The target is an Hsp20/alpha crystallin family protein from a Verrucomicrobiota bacterium.

Target sequence: MDMSREPEKQPRWWVPHTDVFVTDAGMTILVELAGTRKEDLEVTVEGGRLRIQGDRPHPYPGNHAGTTHLVREIEFGNFETVLEVPQGYEIKKAKASYAAGFFRIEVPKQL

Starting binder sequence: QPELREYLLRAVRAYLDGGTAVRVEIDREAVYLFQGDEAVVLRPVIAVYDDGSEERVTIIVIEPAEVALAELLAEQQ

Co-folded model of the target and the binder:
Amino acid sequence: MDMSREPEKQPRWWVPHTDVFVTDAGMTILVELAGTRKEDLEVTVEGGRLRIQGDRPHPYPGNHAGTTHLVREIEFGNFETVLEVPQGYEIKKAKASYAAGFFRIEVPKQL
Amino acid sequence: QPELREYLLRAVRAYLDGGTAVRVEIDREAVYLFQGDEAVVLRPVIAVYDDGSEERVTIIVIEPAEVALAELLAEQQ
Repeated sequence: MDMSREPEKQPRWWVPHTDVFVTDAGMTILVELAGTRKEDLEVTVEGGRLRIQGDRPHPYPGNHAGTTHLVREIEFGNFETVLEVPQGYEIKKAKASYAAGFFRIEVPKQL
Repeated sequence: QPELREYLLRAVRAYLDGGTAVRVEIDREAVYLFQGDEAVVLRPVIAVYDDGSEERVTIIVIEPAEVALAELLAEQQ
């Protein structure tokens, strides 16, 4: 097996920007995914991990011929971020919403 | 830092298929989000498991703001 950070067989999915903040009620995770459709977004919970993945389509999918990018910073296509949530939070009771290009996950504290 | 890697390895939970993380590598710089007396620190790592597989994982660490600030200042030196 290759000892590199990335296996040679898998495409590199981009990692969305994520903020995490806490209150007395729990943890809020905010993921910037502007341009992603709700149906192209999937969240799974396994153990103490949240896996957020999907596909952010390019806004101009049919008109790339003859294009020269002078600046290309915005990521499109398949994305994935895996978050290891610390103990003390009830990840299985997390609630998610998607609005205005932000995916928001609220994870309550364990009692 | 060797102490940081050991801490992060302990924070990584078991792989979903029953594998155990045997080391971590720093993926990108940590992000510090200060919130009152605490900081939320996002530490992107590459978890390496005992079956040789790798996974990009961001470890969410909540620690006192004084501790996080000392870590941040130490990284700038």

All structures and binding outcomes here are predictions from modeled complexes, not measurements.

## Round 1

With tryptophan in place of the binder's Glu55, the predicted hold on the target loosens. Glu55, on strand 4, forms salt bridges with the target's Arg49 and Arg51. A bulky, neutral ring cannot replace that charge pairing, which may be why the variant has no reliable pose. Glu55 stays.

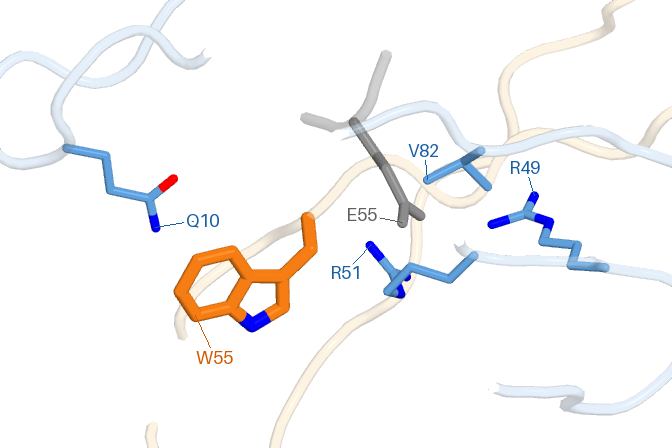
Tryptophan in place of Glu55 (old side chain gray, new orange), overlaid on the earlier pose near target Arg49, Arg51 and Val82 (blue). Each close-up shows one of several predicted models, with close polar atoms joined by dashes; the discussion ignores those that don't recur across predictions.

## Round 2

Glutamate in place of Asp17 and arginine in place of Glu38 together improve predicted binding. Loop position 17 has no steady target contact in either form, and position 38, on strand 3, only grazes target Val22 before and after. The contacts do not explain the gain. Both substitutions are carried forward.

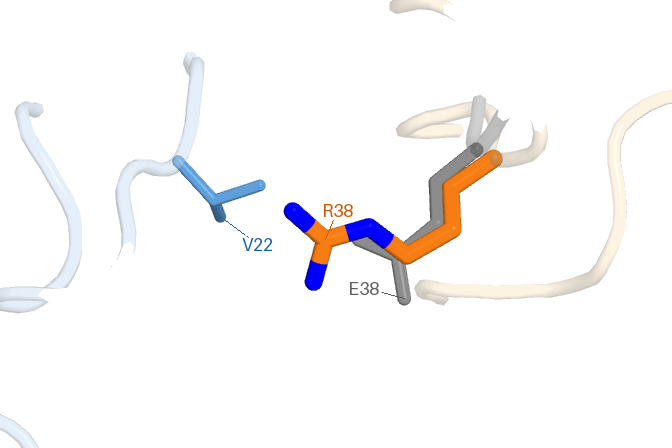
Arginine in place of Glu38, beside target Val22.

## Round 3

Putting phenylalanine in place of Tyr49, alanine in place of Glu55 and leucine in place of Ile62 should make binding far weaker. No dependable pose emerges. The binder gives up the hydroxyl of Tyr49, a hydrogen-bond partner of target Arg49, along with the acid at 55. It also reshapes the side chain lying against target Val22 and Tyr89. The polar losses are plausible causes, but are not isolated. None is kept.

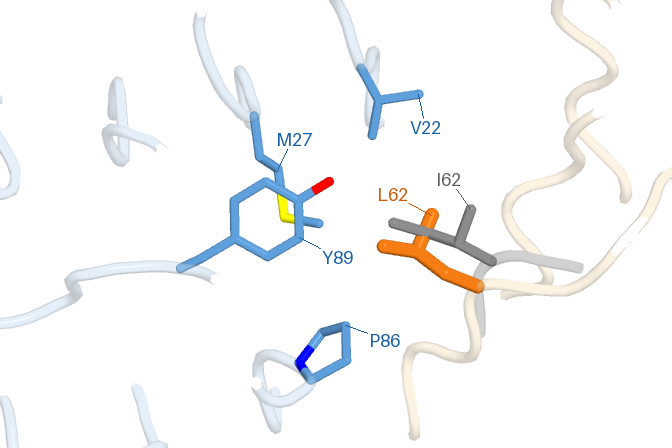
Leucine in place of Ile62, near target Val22, Met27, Pro86 and Tyr89.

## Round 4

With arginine in place of Tyr49 and valine in place of Ile62, the binder is predicted to hold about as tightly as the best design so far. The hydrogen bond to target Arg49 disappears, and the shorter Val62 keeps target Val22 but loses Tyr89. Binder Arg28 also leaves target Val15. These contacts appear dispensable here. The pair is not adopted.

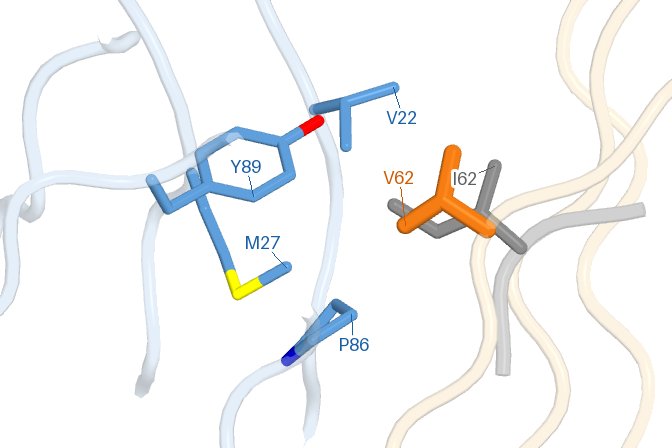
Valine in place of Ile62, near target Val22, Met27, Pro86 and Tyr89.

## Round 5

The binder bearing histidine in place of Asp27, isoleucine in place of Thr58 and valine in place of Ile60 is expected to engage far less tightly, and its placement is uncertain. Loop residue Asp27 has no steady contact to lose. Thr58 and Ile60, however, pair strand 4 with the target's backbone at Val82 and Glu84, while their side chains meet target Leu83, Val20, Met27 and Pro86. Altering both may spoil that fit. All are dropped.

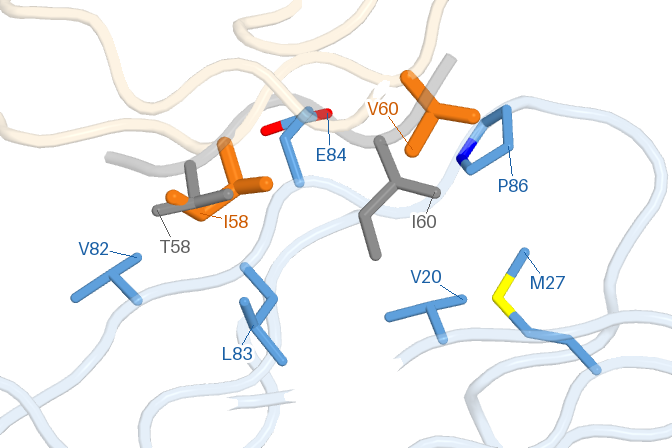
Isoleucine in place of Thr58 and valine in place of Ile60, overlaid on the earlier pose near target Val20, Met27, Leu83 and Pro86.

## Round 6

With arginine in place of Tyr15, the modeled hold tightens. The tyrosine in this binder loop rests against target Glu84, whereas the arginine just brushes target Glu46, and binder Arg28 loses its contact with target Val15. A positive charge may suit these acidic neighbors, though no salt bridge appears in this model. Arg15 is kept.

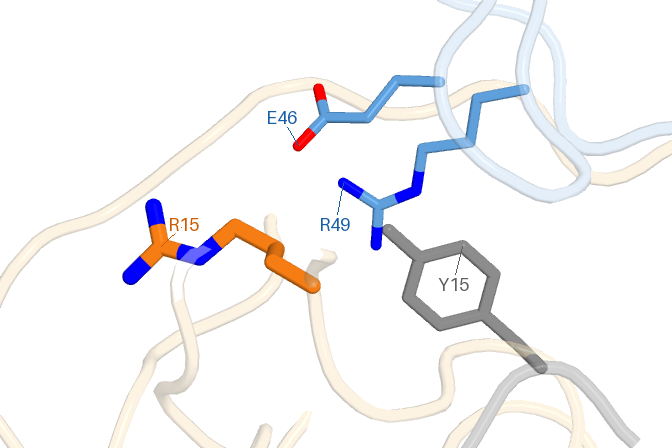
Arginine in place of Tyr15 near target Glu46 and Arg49, with the old binder overlaid on the new pose.

## Round 7

Lysine in place of Arg13, histidine in place of Glu55 and tryptophan in place of Thr58 sharply reduce predicted engagement, leaving no trustworthy pose. Arg13, on helix 1, only skims target Arg49. The likelier causes are the lost salt bridges at 55 and a large ring where threonine fits against target Leu83. The set is discarded.

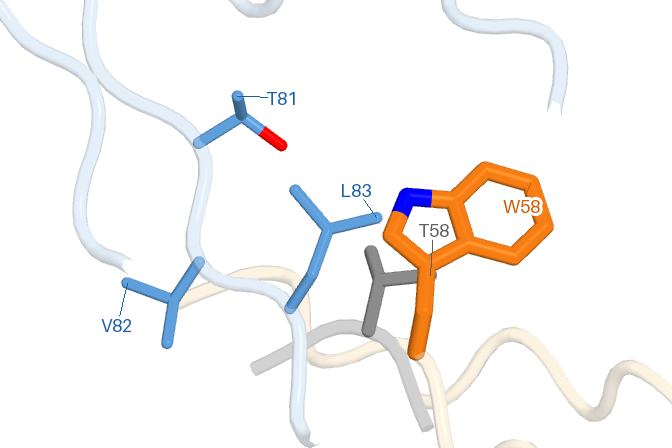
Tryptophan in place of Thr58, near target Thr81, Val82 and Leu83.

## Round 8

Introducing glutamine in place of Glu54, methionine in place of Arg56 and serine in place of Thr58 should weaken binding greatly. The complex cannot be modeled with confidence. Of these strand 4 residues, Glu54 has no steady contact and Arg56 lightly touches target Trp13, Val15 and Val82. Serine lacks threonine's methyl group, which could cost both contact with target Leu83 and strand stability. None is retained.

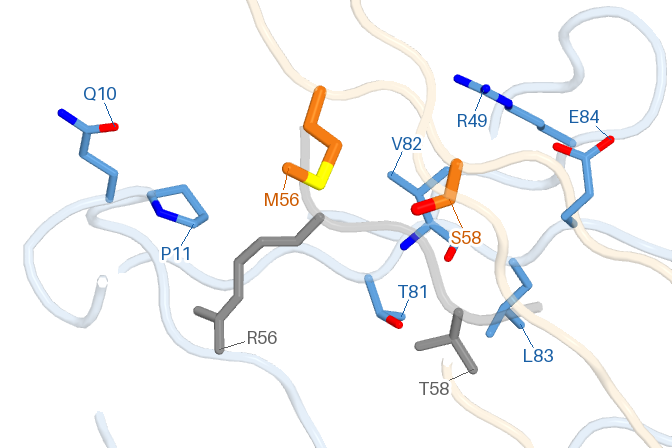
Methionine in place of Arg56 and serine in place of Thr58, overlaid on the earlier pose near target Pro11, Val82 and Leu83.

## Round 9

With methionine in place of Leu33 and valine in place of each of Ala47, Ile59 and Ile62, the binder is predicted to hold more tightly than the best design so far. Flexible Met33, on strand 2, settles against target Val20, which leucine only grazes. Val47 just reaches target Arg49, Val59 keeps a light touch on Glu84, and Val62 sits more loosely against Val22, Pro86 and Tyr89. Binder Arg56 gains a hydrogen bond to the backbone of target Trp13. No single substitution can be credited, and all go forward.

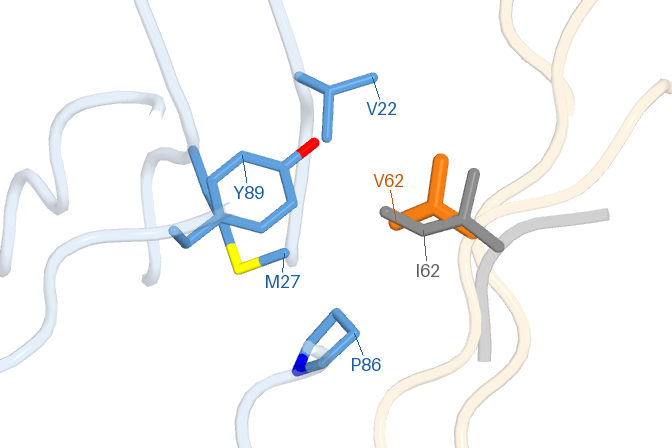
Valine in place of Ile62, near target Val22, Met27, Pro86 and Tyr89.

## Round 10

The binder bearing glutamine in place of Arg28, asparagine in place of Arg38, leucine in place of Val40 and aspartate in place of Leu42 is expected to engage far less tightly. No convincing pose is found. Arg28 only brushes target Val15, and Arg38 sits near the like charge of target Lys109. Val40 and Leu42, on strand 3, cover target Val20, with Val40 also meeting Val22. An acid on that nonpolar patch is a likely liability. All are rejected.

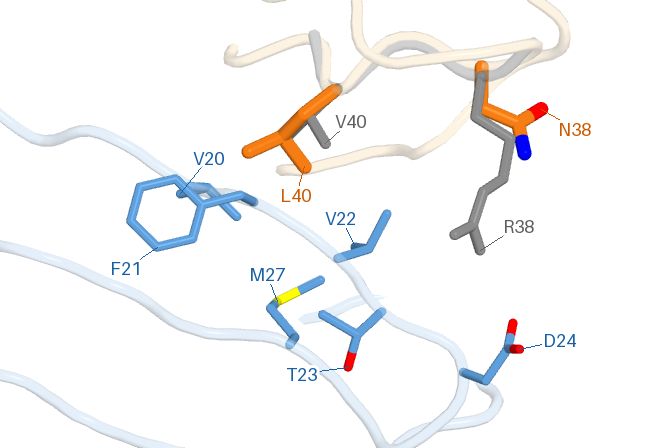
Asparagine in place of Arg38 and leucine in place of Val40, overlaid on the earlier pose near target Val20, Phe21 and Val22.

## Round 11

With leucine in place of Ala11, alanine in place of Leu16 and arginine in place of Gly19, the predicted hold tightens. Helix position 11 still only skims target Glu84, loop position 16 loses a faint contact with Arg49, and position 19 stays off the target. Binder Val57 now leans on target Arg49, but the contacts offer little explanation. All are carried forward.

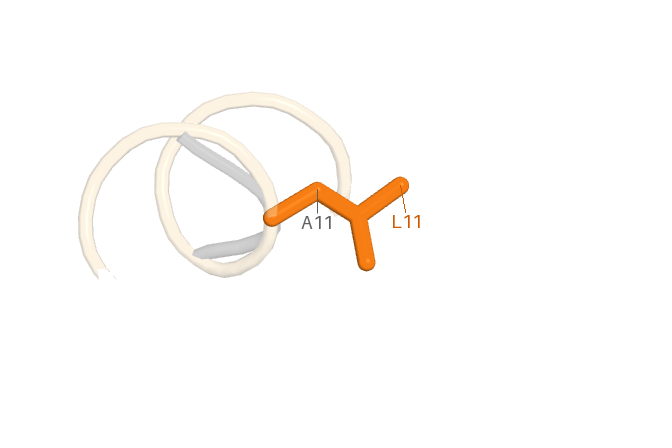
Leucine in place of Ala11, with no target residue close enough to draw.

## Round 12

Lysine in place of Glu55 and tyrosine in place of Val62 greatly reduce computed engagement, and the pose becomes unreliable. Lysine would bring a positive charge to target Arg49 and Arg51, turning attraction into repulsion. Tyrosine may also crowd the spot where valine meets target Val22. Neither is kept.

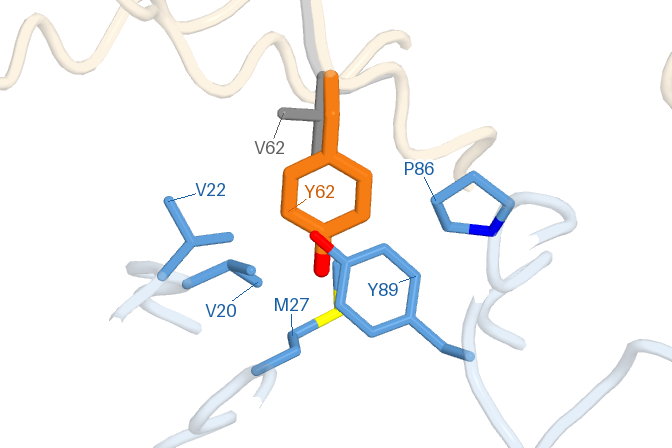
Tyrosine in place of Val62, overlaid on the earlier pose near target Val22, Met27, Pro86 and Tyr89.

## Round 13

Adding glutamine in place of Arg13 and arginine in place of Val31 should make binding tighter. Position 13 has no steady contact either way. On strand 2, Val31 also has none, but the long arginine forms a salt bridge with target Asp19 and a hydrogen bond to the backbone of Thr18. Binder Arg15 gains a salt bridge with target Glu84, while Val57 leaves target Arg49. The new polar contacts plausibly explain the gain. Both substitutions are kept.

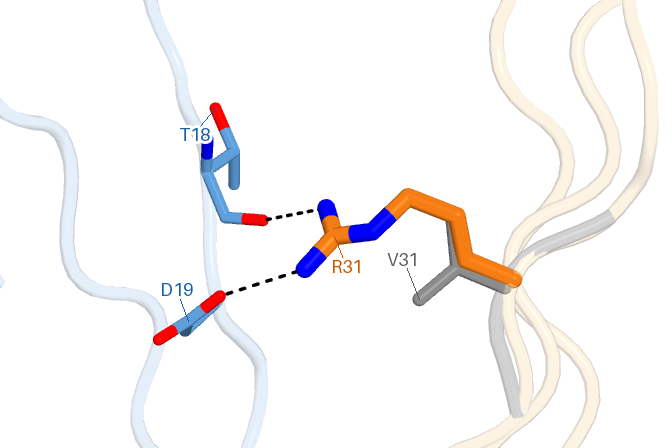
Arginine in place of Val31, beside target Thr18 and Asp19.

## Round 14

With leucine in place of Glu17, threonine in place of Arg56 and serine in place of Thr58, the binder is predicted to hold far more loosely than the best design so far. Leu17 stays against target Gly47 and removes a like charge near Glu46. However, Thr56 loses the bond to target Trp13, and Ser58 keeps its backbone pairing but loses Leu83. Binder Leu42 also leaves target Val20. New contacts from Met33 to target Asp19 and from Val57 to Glu84 apparently do not compensate. The set is dropped.

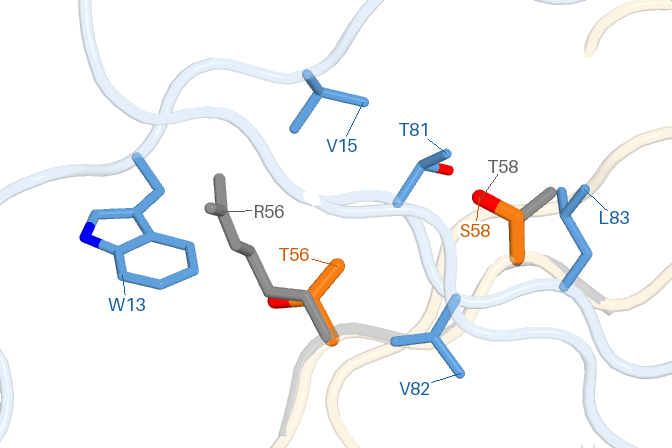
Threonine in place of Arg56 and serine in place of Thr58, near target Trp13, Val15, Val82 and Leu83.

## Round 15

The binder bearing tyrosine in place of Glu55 and glycine in place of Val57 is expected to engage far less tightly. Tyr55 trades the salt bridges for contact with target Glu80 and Val82. Gly57 hardly reaches target Val82, where valine fits closely, and glycine may loosen the strand. Binder Arg15 also loses target Glu84 and Gln87, and Glu17 loses Gly47. Neither substitution is retained.

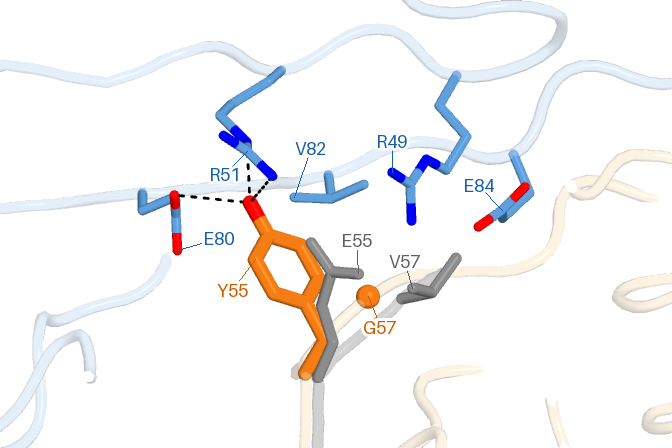
Tyrosine in place of Glu55 and glycine in place of Val57, near target Arg49, Arg51, Glu80 and Val82.

## Round 16

With serine in place of Ile60, the modeled hold loosens greatly. Serine keeps the backbone pairing with target Glu84 and adds a hydrogen bond to that backbone, but abandons the nonpolar pocket of Val20, Met27 and Pro86. Binder Val59 loses target Glu84, while Met33 and Val40 pick up target Asp19 and Phe21. Filling the pocket seems to matter more than these gains. Ile60 stays.

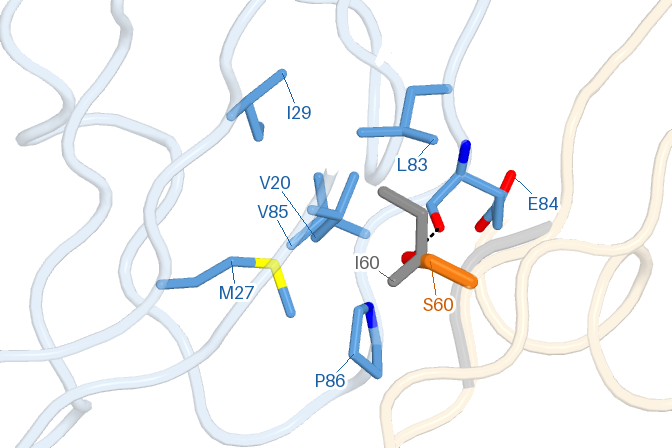
Serine in place of Ile60, near target Val20, Met27, Glu84 and Pro86.

## Round 17

Methionine in place of Arg56 reduces predicted engagement. It lies against target Val15, but cannot donate arginine's hydrogen bond to the backbone of Trp13. Binder Val59 again loses target Glu84. The polar link appears worth more than the nonpolar contact, and Arg56 stays.

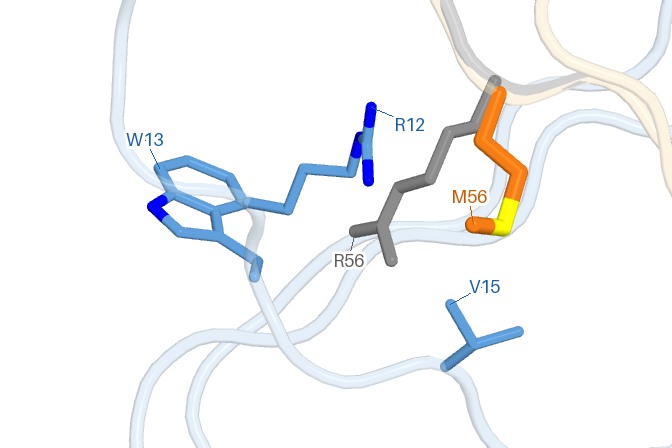
Methionine in place of Arg56, near target Arg12, Trp13 and Val15.

## Round 18

Introducing leucine in place of Ala14 and phenylalanine in place of Ile60 should make binding far weaker. Helix position 14 only grazes target Gln87 in either form. Phe60 keeps isoleucine's contacts and also reaches target Ile29 and Leu83, and binder Gln35 gains contact with target Val22. Yet Thr58 loses target Leu83, and Arg15 loses its salt bridge with Glu84. The ring may be too large to fit without disturbing its neighbors, although Leu14 could contribute. Neither is kept.

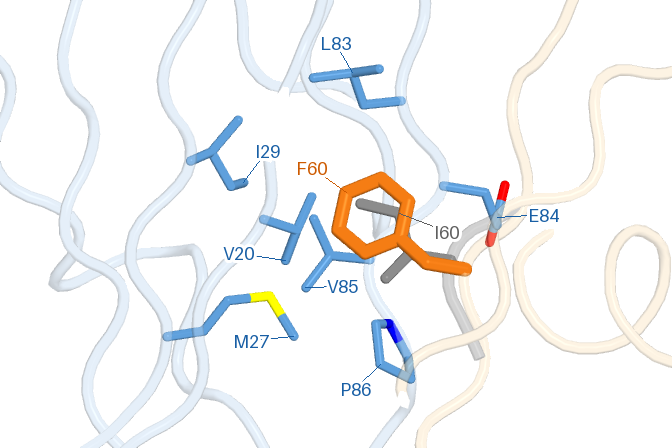
Phenylalanine in place of Ile60, near target Val20, Met27, Ile29, Leu83 and Pro86.

## The final design

The best design overall comes from round 13 and carries the substitutions of rounds 2, 6, 9, 11 and 13. It is predicted to bind far better than the starting binder, with a confidently modeled interface.

Final binder sequence: QPELREYLLRLVQARAEGRTAVRVEIDREARYMFQGDRAVVLRPVIVVYDDGSEERVTVIVVEPAEVALAELLAEQQ

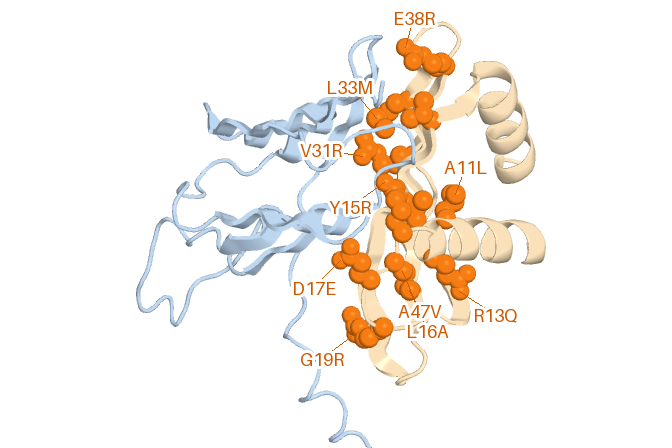
The final complex, with the target pale blue, the binder pale orange and side chains that differ from the start as orange spheres.

The predictions favor a binder strand that pairs with the target's backbone at Val82 and Glu84 through positions 58 and 60. Position 60 is best served by isoleucine, a medium-sized nonpolar side chain facing target Val20, Met27 and Pro86. Threonine at 58 fits against target Leu83, and every variant replacing it fares far worse, though always alongside other substitutions. Binder Val40, Leu42, Val57 and Val62 extend the nonpolar cover over target Val20, Val22 and Val82, while Gln35 bonds to the backbone of Val22.

Around this core, the models favor complementary polar groups: an acid at 55 for target Arg49 and Arg51, and arginines at 15, 31 and 56 for target Glu84, Asp19 and the Trp13 backbone, respectively. Binder Tyr49 and the larger isoleucine at 62 appear less essential.

The predictions argue against removing or reversing the charge at 55, putting a small polar residue at 60, or trading Arg56 for methionine. Less certainly, they disfavor bulky rings at 58, 60 or 62, glycine at 57 and an acid at 42.